User: The target is the OTU domain of yeast ubiquitin thioesterase OTU1: LSVHPVLDDNSCLFHAIAYGIFKQDSVRDLREMVSKEVLNNPVKFNDAILDKPNKDYAQWILKMESWGGAIEIGIISDALAVAIYVVDIDAVKIEKFNEDKFDNYILILFNGIHYDSLTMN

The starting binder is a nanobody: QGQLVESGGGLVQPGGSLRLSCADAGDIRGAWFMAWYRQAPGKERELVARIFKRGYKLYADFVKGRFTISRDNAKSTLYLQMNSLKPEDTAMYYCARKDRLYSDVEYDYWGQGTRVTVSA

Predicted complex (target, then binder):
Amino acid sequence: LSVHPVLDDNSCLFHAIAYGIFKQDSVRDLREMVSKEVLNNPVKFNDAILDKPNKDYAQWILKMESWGGAIEIGIISDALAVAIYVVDIDAVKIEKFNEDKFDNYILILFNGIHYDSLTMN
Amino acid sequence: QGQLVESGGGLVQPGGSLRLSCADAGDIRGAWFMAWYRQAPGKERELVARIFKRGYKLYADFVKGRFTISRDNAKSTLYLQMNSLKPEDTAMYYCARKDRLYSDVEYDYWGQGTRVTVSA
Repeated sequence: LSVHPVLDDNSCLFHAIAYGIFKQDSVRDLREMVSKEVLNNPVKFNDAILDKPNKDYAQWILKMESWGGAIEIGIISDALAVAIYVVDIDAVKIEKFNEDKFDNYILILFNGIHYDSLTMN
Repeated sequence: QGQLVESGGGLVQPGGSLRLSCADAGDIRGAWFMAWYRQAPGKERELVARIFKRGYKLYADFVKGRFTISRDNAKSTLYLQMNSLKPEDTAMYYCARKDRLYSDVEYDYWGQGTRVTVSA
């Protein structure tokens, strides 16, 4: 495994996923994908799940200063048919998204505050 | 095995439309994603559009809403609907198929291409 560092800004999750899948930056596209999925599925992404009104969350995730997390990982994983493994070195665990559903996968590294991409050698 | 055959290219006037088809001898439902690429004379091959197996679509910026990628799983066929064609869209158009993220090649299968000429 090799770490591919990504830009250390508030979009680092999206940078790490975009590199793993596309080998290029797609932050705006990924944020828009998440925003639309949240808006289109208000029963699944309800205020209790989001800890904020559905429409407010959808607008909030479009902003470049908004940090992405597990909700965004799950949406992107399902939409692109790719399992995502988060190697969390801070919590010393691996979080798995759609690992039983998809054969294609990526790994991302999380250190408690920053995401990077992990590539297989 | 996944052989890809494009069709539907031709000569068209600016502002016109064409629909490209890509018949996939392998089951298209097995593809992680499919794509259309184009290559104009003297230029590098460039991505036009991608469609993932769950239906998510990505387009290059130059498309600007003029092209639509789609697929028909029952017919195992990928499509590119091209509207409002411009002379700069003149190129050889290729379909490509990707099955696995980690492989030795960028795309597992490529078609031979179909020519699109947009000329006044």

Where does it sit?

Expert: On a hydrophobic patch formed by target I21, F22, L80, A81 and V82. The binder covers it with W32 from CDR1 and F52, Y56 and L58 from CDR2, while its CDR3 backbone hydrogen-bonds to target N104. Numbering is sequential along each chain, not an antibody scheme. All structures and binding effects here come from computational prediction, not laboratory measurement.

User: Each step is compared with the baseline, the best design so far. True or false: R54T with L58I changes binding very little.

Expert: True, as predicted, so the baseline stays. In CDR2, T54 gives up arginine's salt bridge to target D78 and hydrogen-bonds to the backbone of target A79. Removing a positive charge near target K101 may compensate. Binder I58 keeps target F22 but loses D29.

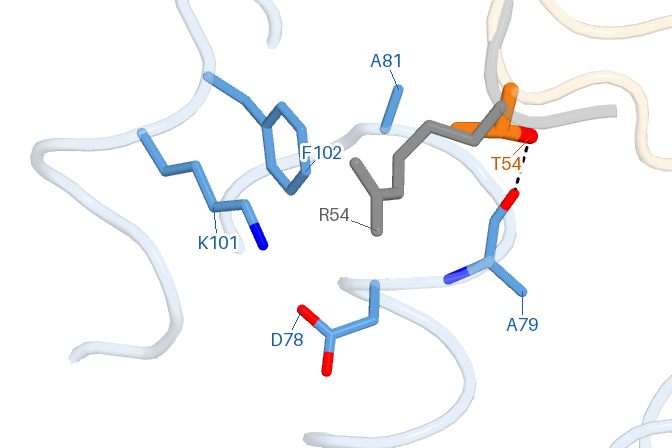
R54T near target D78, A79 and K101, with the old side chain gray, the new one orange and target residues blue. Throughout, dashed lines are the polar contacts of just the one model drawn; only those that persist from model to model count as bonds in the text.

User: Does the I28T, K57T, L58I variant bind less or more avidly than the baseline?

Expert: Less avidly, by prediction. It cannot be placed reliably on the target. Neither binder I28 nor K57 has a steady contact beforehand, and L58I is tolerated in the previous step, so contacts do not explain the decline.

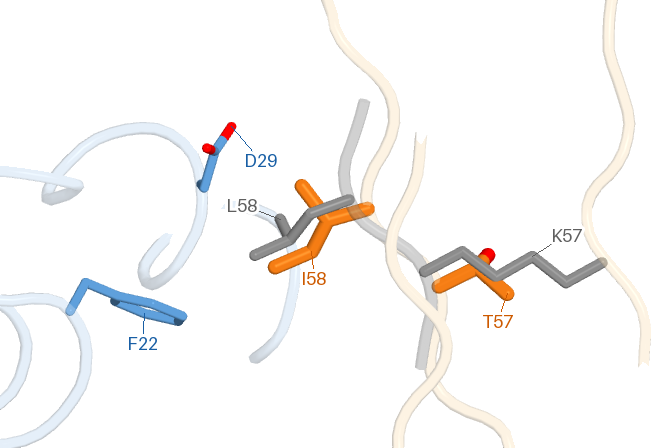
L58I and K57T, with target F22 and D29.

User: Would ordering W32Y with L58F give me a better binder?

Expert: Yes, a slightly better one is predicted, and it becomes the baseline. Binder Y32 covers less of the patch than tryptophan but keeps the hydrogen bond to target L80's backbone. Binder F58 reaches target L80 as well as F22 and D29. Its ring may fill that surface better, though neither swap is isolated.

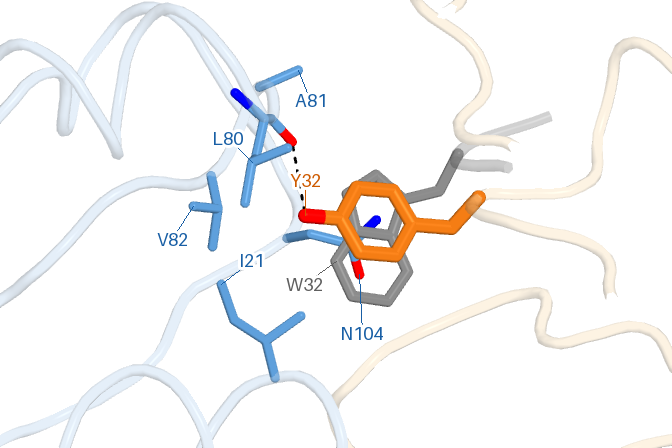
W32Y among target I21, L80, A81, V82 and N104.

User: If we introduce F58I, Y102G and D104G, should we expect improvement?

Expert: No, expect a steep decline, with no dependable binding pose. The swaps remove binder F58's ring from the patch and CDR3 Y102's ring from target Y105. The glycines may also loosen CDR3, but these effects cannot be separated.

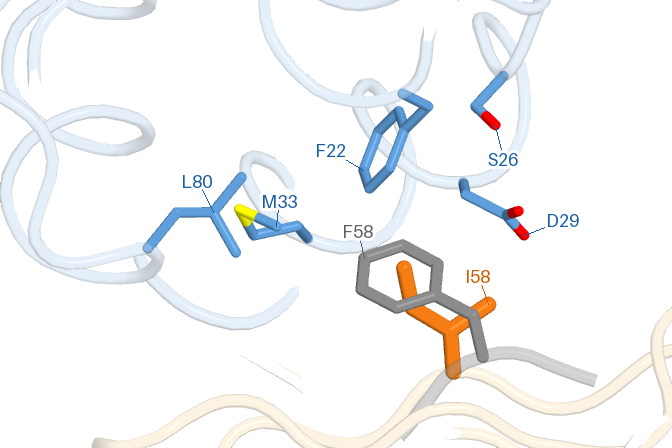
F58I with target F22, D29 and L80.

User: True or false: G30R with V105G makes little difference to binding.

Expert: True in the model, and the baseline stands. Neither binder position, in CDR1 and CDR3 respectively, holds a steady contact before or after.

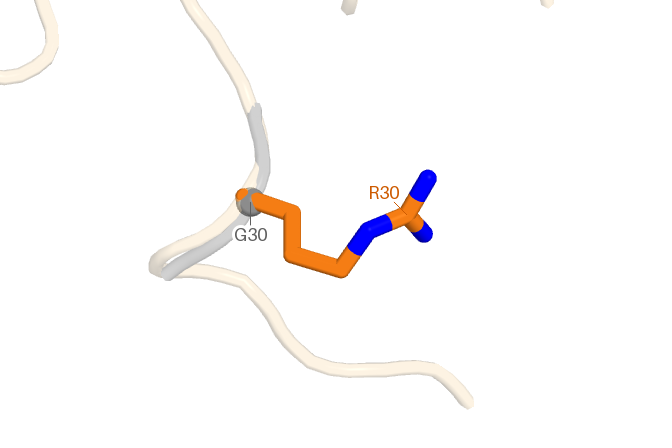
G30R, with no target residue close enough to draw.

User: Does R54M bind less or more avidly?

Expert: About equally, as modelled, so it is not kept. Methionine loses the hydrogen bond to target D78's backbone and rests against target L80 and A81, apparently an even trade of polar for hydrophobic contact.

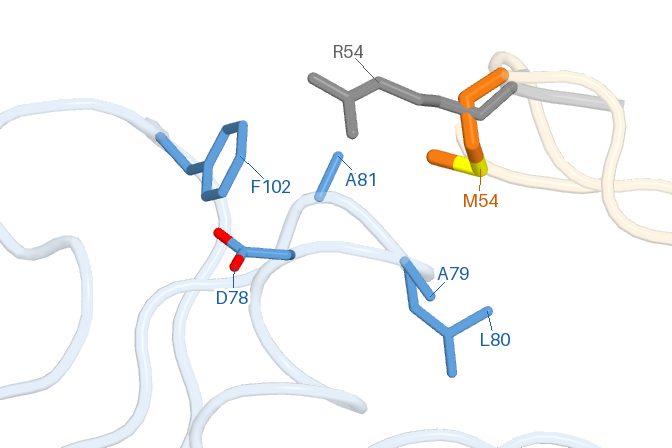
R54M beside target D78, L80 and A81.

User: Would A31S with V105G give me a better binder?

Expert: No, an equivalent one is predicted, leaving the baseline unchanged. Both binder positions remain without a lasting hold on the target, which probably explains the indifference.

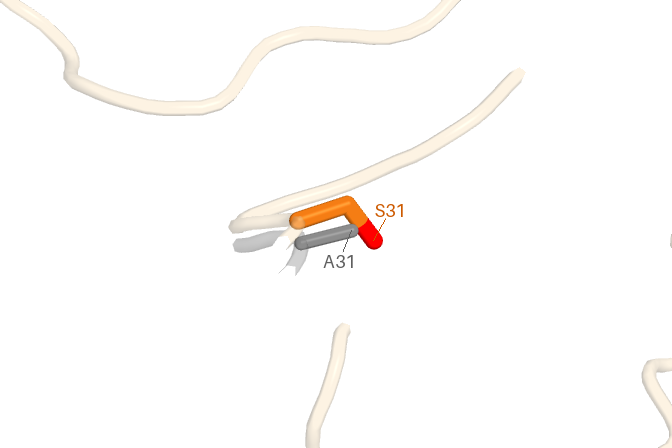
A31S, with no target residue within drawing range.

User: Should we expect R50Y with D104T to improve things?

Expert: No, expect no meaningful change, and neither is kept. In CDR2, Y50 lies against target F22 as arginine does and adds a hydrogen bond to its backbone. Binder T104 loses only a glancing contact with target K23. Elsewhere, binder Y56 and D61 lose their links to target E37 and R28, perhaps cancelling any gain.

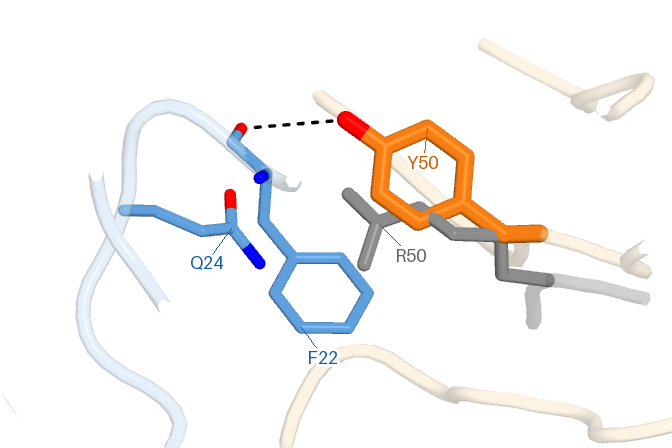
R50Y beside target F22 and Q24.

User: True or false: R50T changes binding very little.

Expert: False; predicted binding improves, making this the baseline. Threonine only grazes target F22, but binder F33 now settles against target I21 and F22, and binder L47 meets target Q24. The shorter side chain may give its neighbors room to approach.

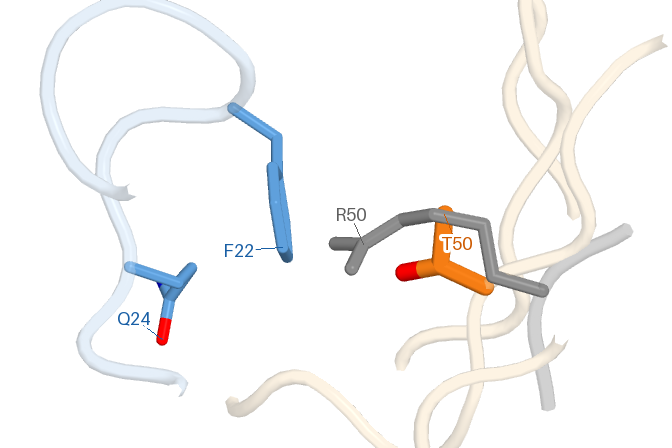
R50T beside target F22 and Q24.

User: Is F33S a less or more avid binder than that baseline?

Expert: Far less avid, according to the prediction. Serine at this CDR1 position loses the ring's contacts with target I21 and F22, and binder F58 slips off target L30 and L80. A small polar side chain seems unable to support this hydrophobic region.

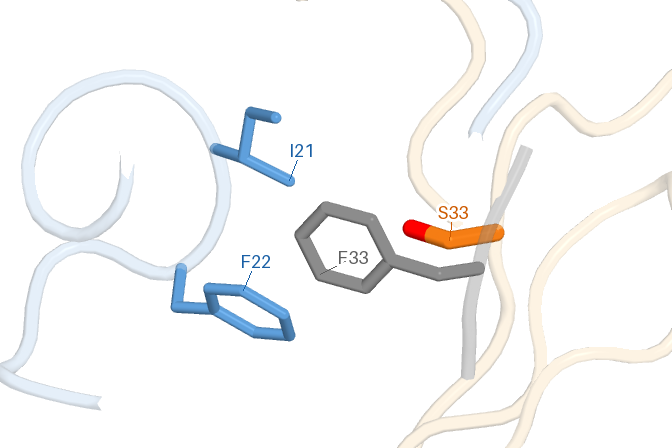
F33S with target I21 and F22.

User: Would ordering Y59K get me a better binder?

Expert: No, a comparable one is expected, so binder Y59 stays. Lysine keeps this CDR2 position's backbone hydrogen bond to target D29 and adds a salt bridge there. Binder Y32 and F33 lose some packing, which may offset the charge pairing.

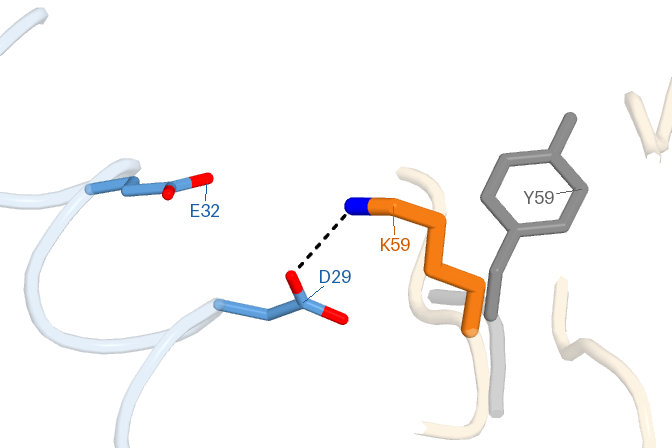
Y59K near target D29 and E32.

User: If we introduce Y32M and D99N, should the binder improve?

Expert: No, expect a decline. Binder M32 still touches target N104 but loses tyrosine's packing and hydrogen bond with target L80. Binder position 99 only brushes target N104 either way. That points toward Y32M without proving it responsible.

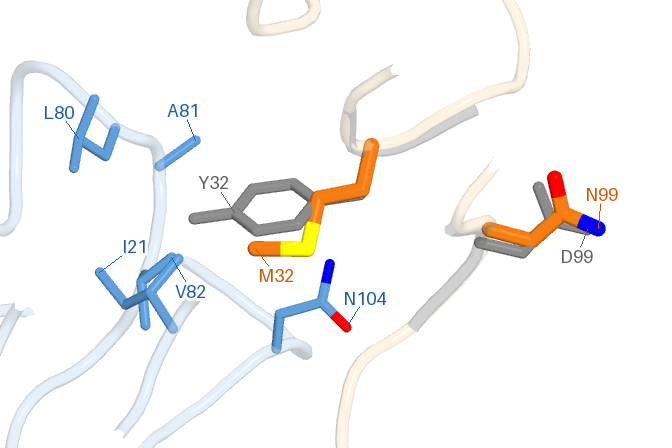
Y32M and D99N with target L80, A81 and N104.

User: True or false: Y32N, F33W and Y59H together leave binding much the same.

Expert: False; predicted binding deteriorates sharply, and no trustworthy pose emerges. Shrinking binder Y32 beside target L80 while enlarging binder F33 beside target I21 and F22 may spoil CDR1's fit, though Y59H could contribute.

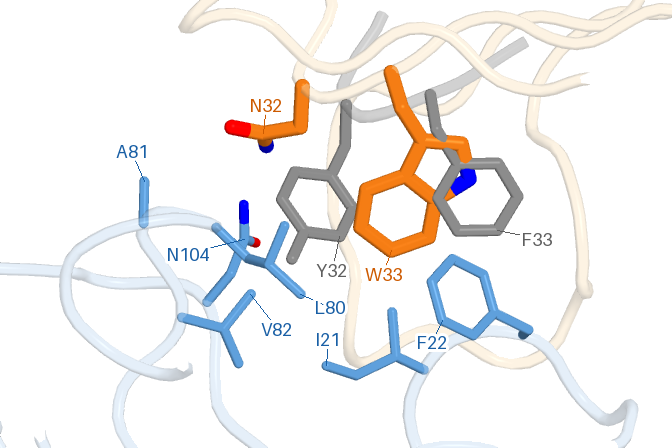
Y32N and F33W with target I21, F22, L80 and N104.

User: Does the T50R, R54T, V105G variant bind less or more avidly?

Expert: Slightly more avidly in the model, and all three swaps enter the baseline. Restored binder R50 lies against target F22 again, while binder F33 largely withdraws from the patch. Binder T54 hydrogen-bonds to the target backbone at A79 instead of D78, and binder G105 makes no steady contact. Since R50T helps on its own earlier, these effects appear to depend on their surroundings.

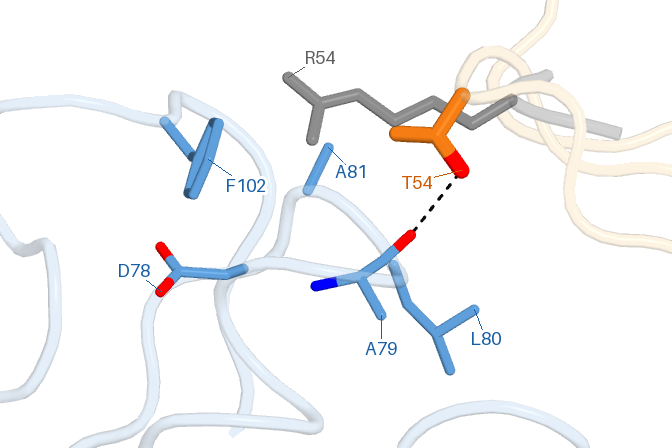
R54T with target D78, A79 and A81.

User: Would A31S, F33Y and K53I make a better binder?

Expert: No, the prediction is an equivalent one, so the baseline holds. Binder Y33 gains packing and a hydrogen bond to target I21's backbone, but binder I53 nearly loses target A81. These may balance, with binder S31 still outside the interface.

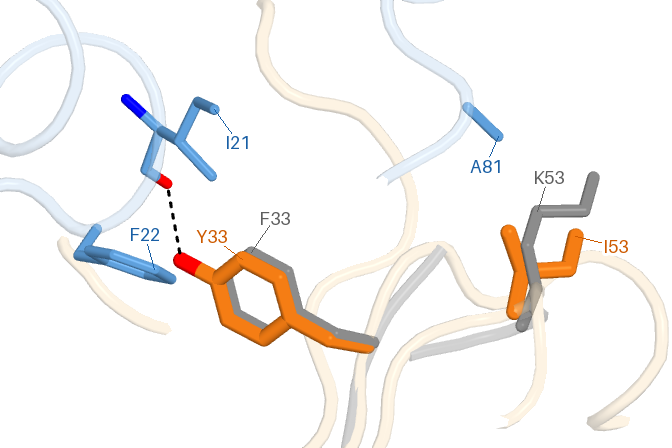
F33Y and K53I with target I21, F22 and A81.

User: If we introduce Y32L, should we expect improvement?

Expert: Yes, improvement is expected, and the swap is kept. Leucine gives up tyrosine's contacts with target L80, hydrogen bond included, but keeps target A81 and N104 and adds V82. Binder L101 also reaches target V82. A compact, branched hydrophobic side chain seems to fit this spot well enough to outweigh the lost bond.

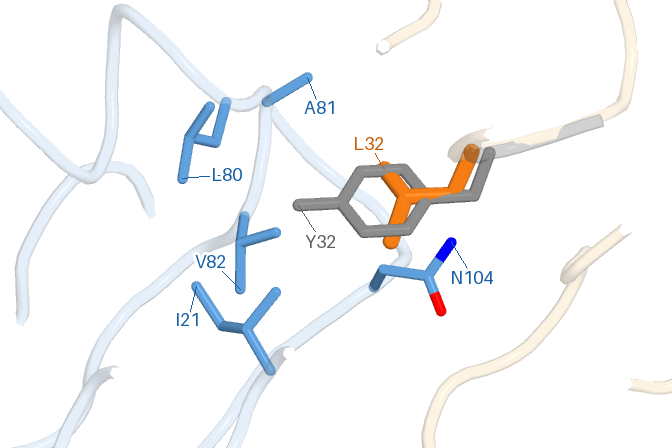
Y32L among target L80, A81, V82 and N104.

User: Which design is best overall?

Expert: The one carrying W32L, R54T, L58F and V105G relative to the start. It is predicted to bind far better, with a confidently modelled interface: QGQLVESGGGLVQPGGSLRLSCADAGDIRGALFMAWYRQAPGKERELVARIFKTGYKFYADFVKGRFTISRDNAKSTLYLQMNSLKPEDTAMYYCARKDRLYSDGEYDYWGQGTRVTVSA

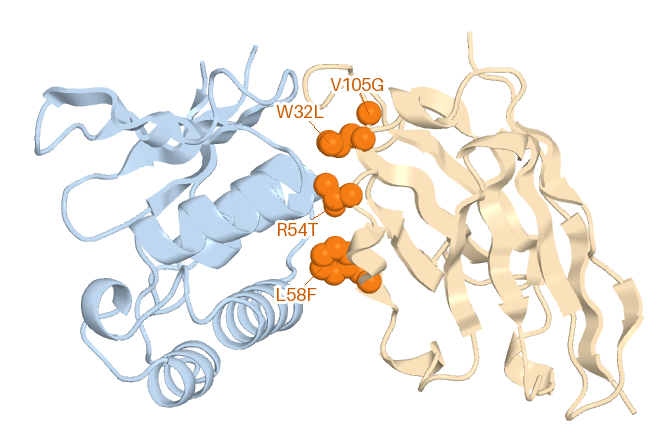
The final complex, with the target pale blue, the binder pale orange and side chains that differ from the start as orange spheres.

User: What does this target want from a binder?

Expert: The predictions favor well-fitted hydrophobic cover: leucine at binder position 32 against target A81 and V82, and aromatic binder F52 and F58 over target F22 and L80. Polar contacts surround this core in the best design. Binder T54 bonds to target A79's backbone, binder Y56 to target E37, framework D61 to target R28, and the backbone of binder D99 and L101 to target N104. Several of these positions are never varied alone, so their importance is inferred.

The predictions also favor keeping phenylalanine or tyrosine at binder position 33, whereas position 54 accepts arginine, methionine or threonine. They argue against serine at 33, and against combinations that put asparagine at 32 with tryptophan at 33, or strip the rings from 58 and 102. An extra hydrogen bond or salt bridge brings no predicted gain in the steps where it comes with lost packing elsewhere.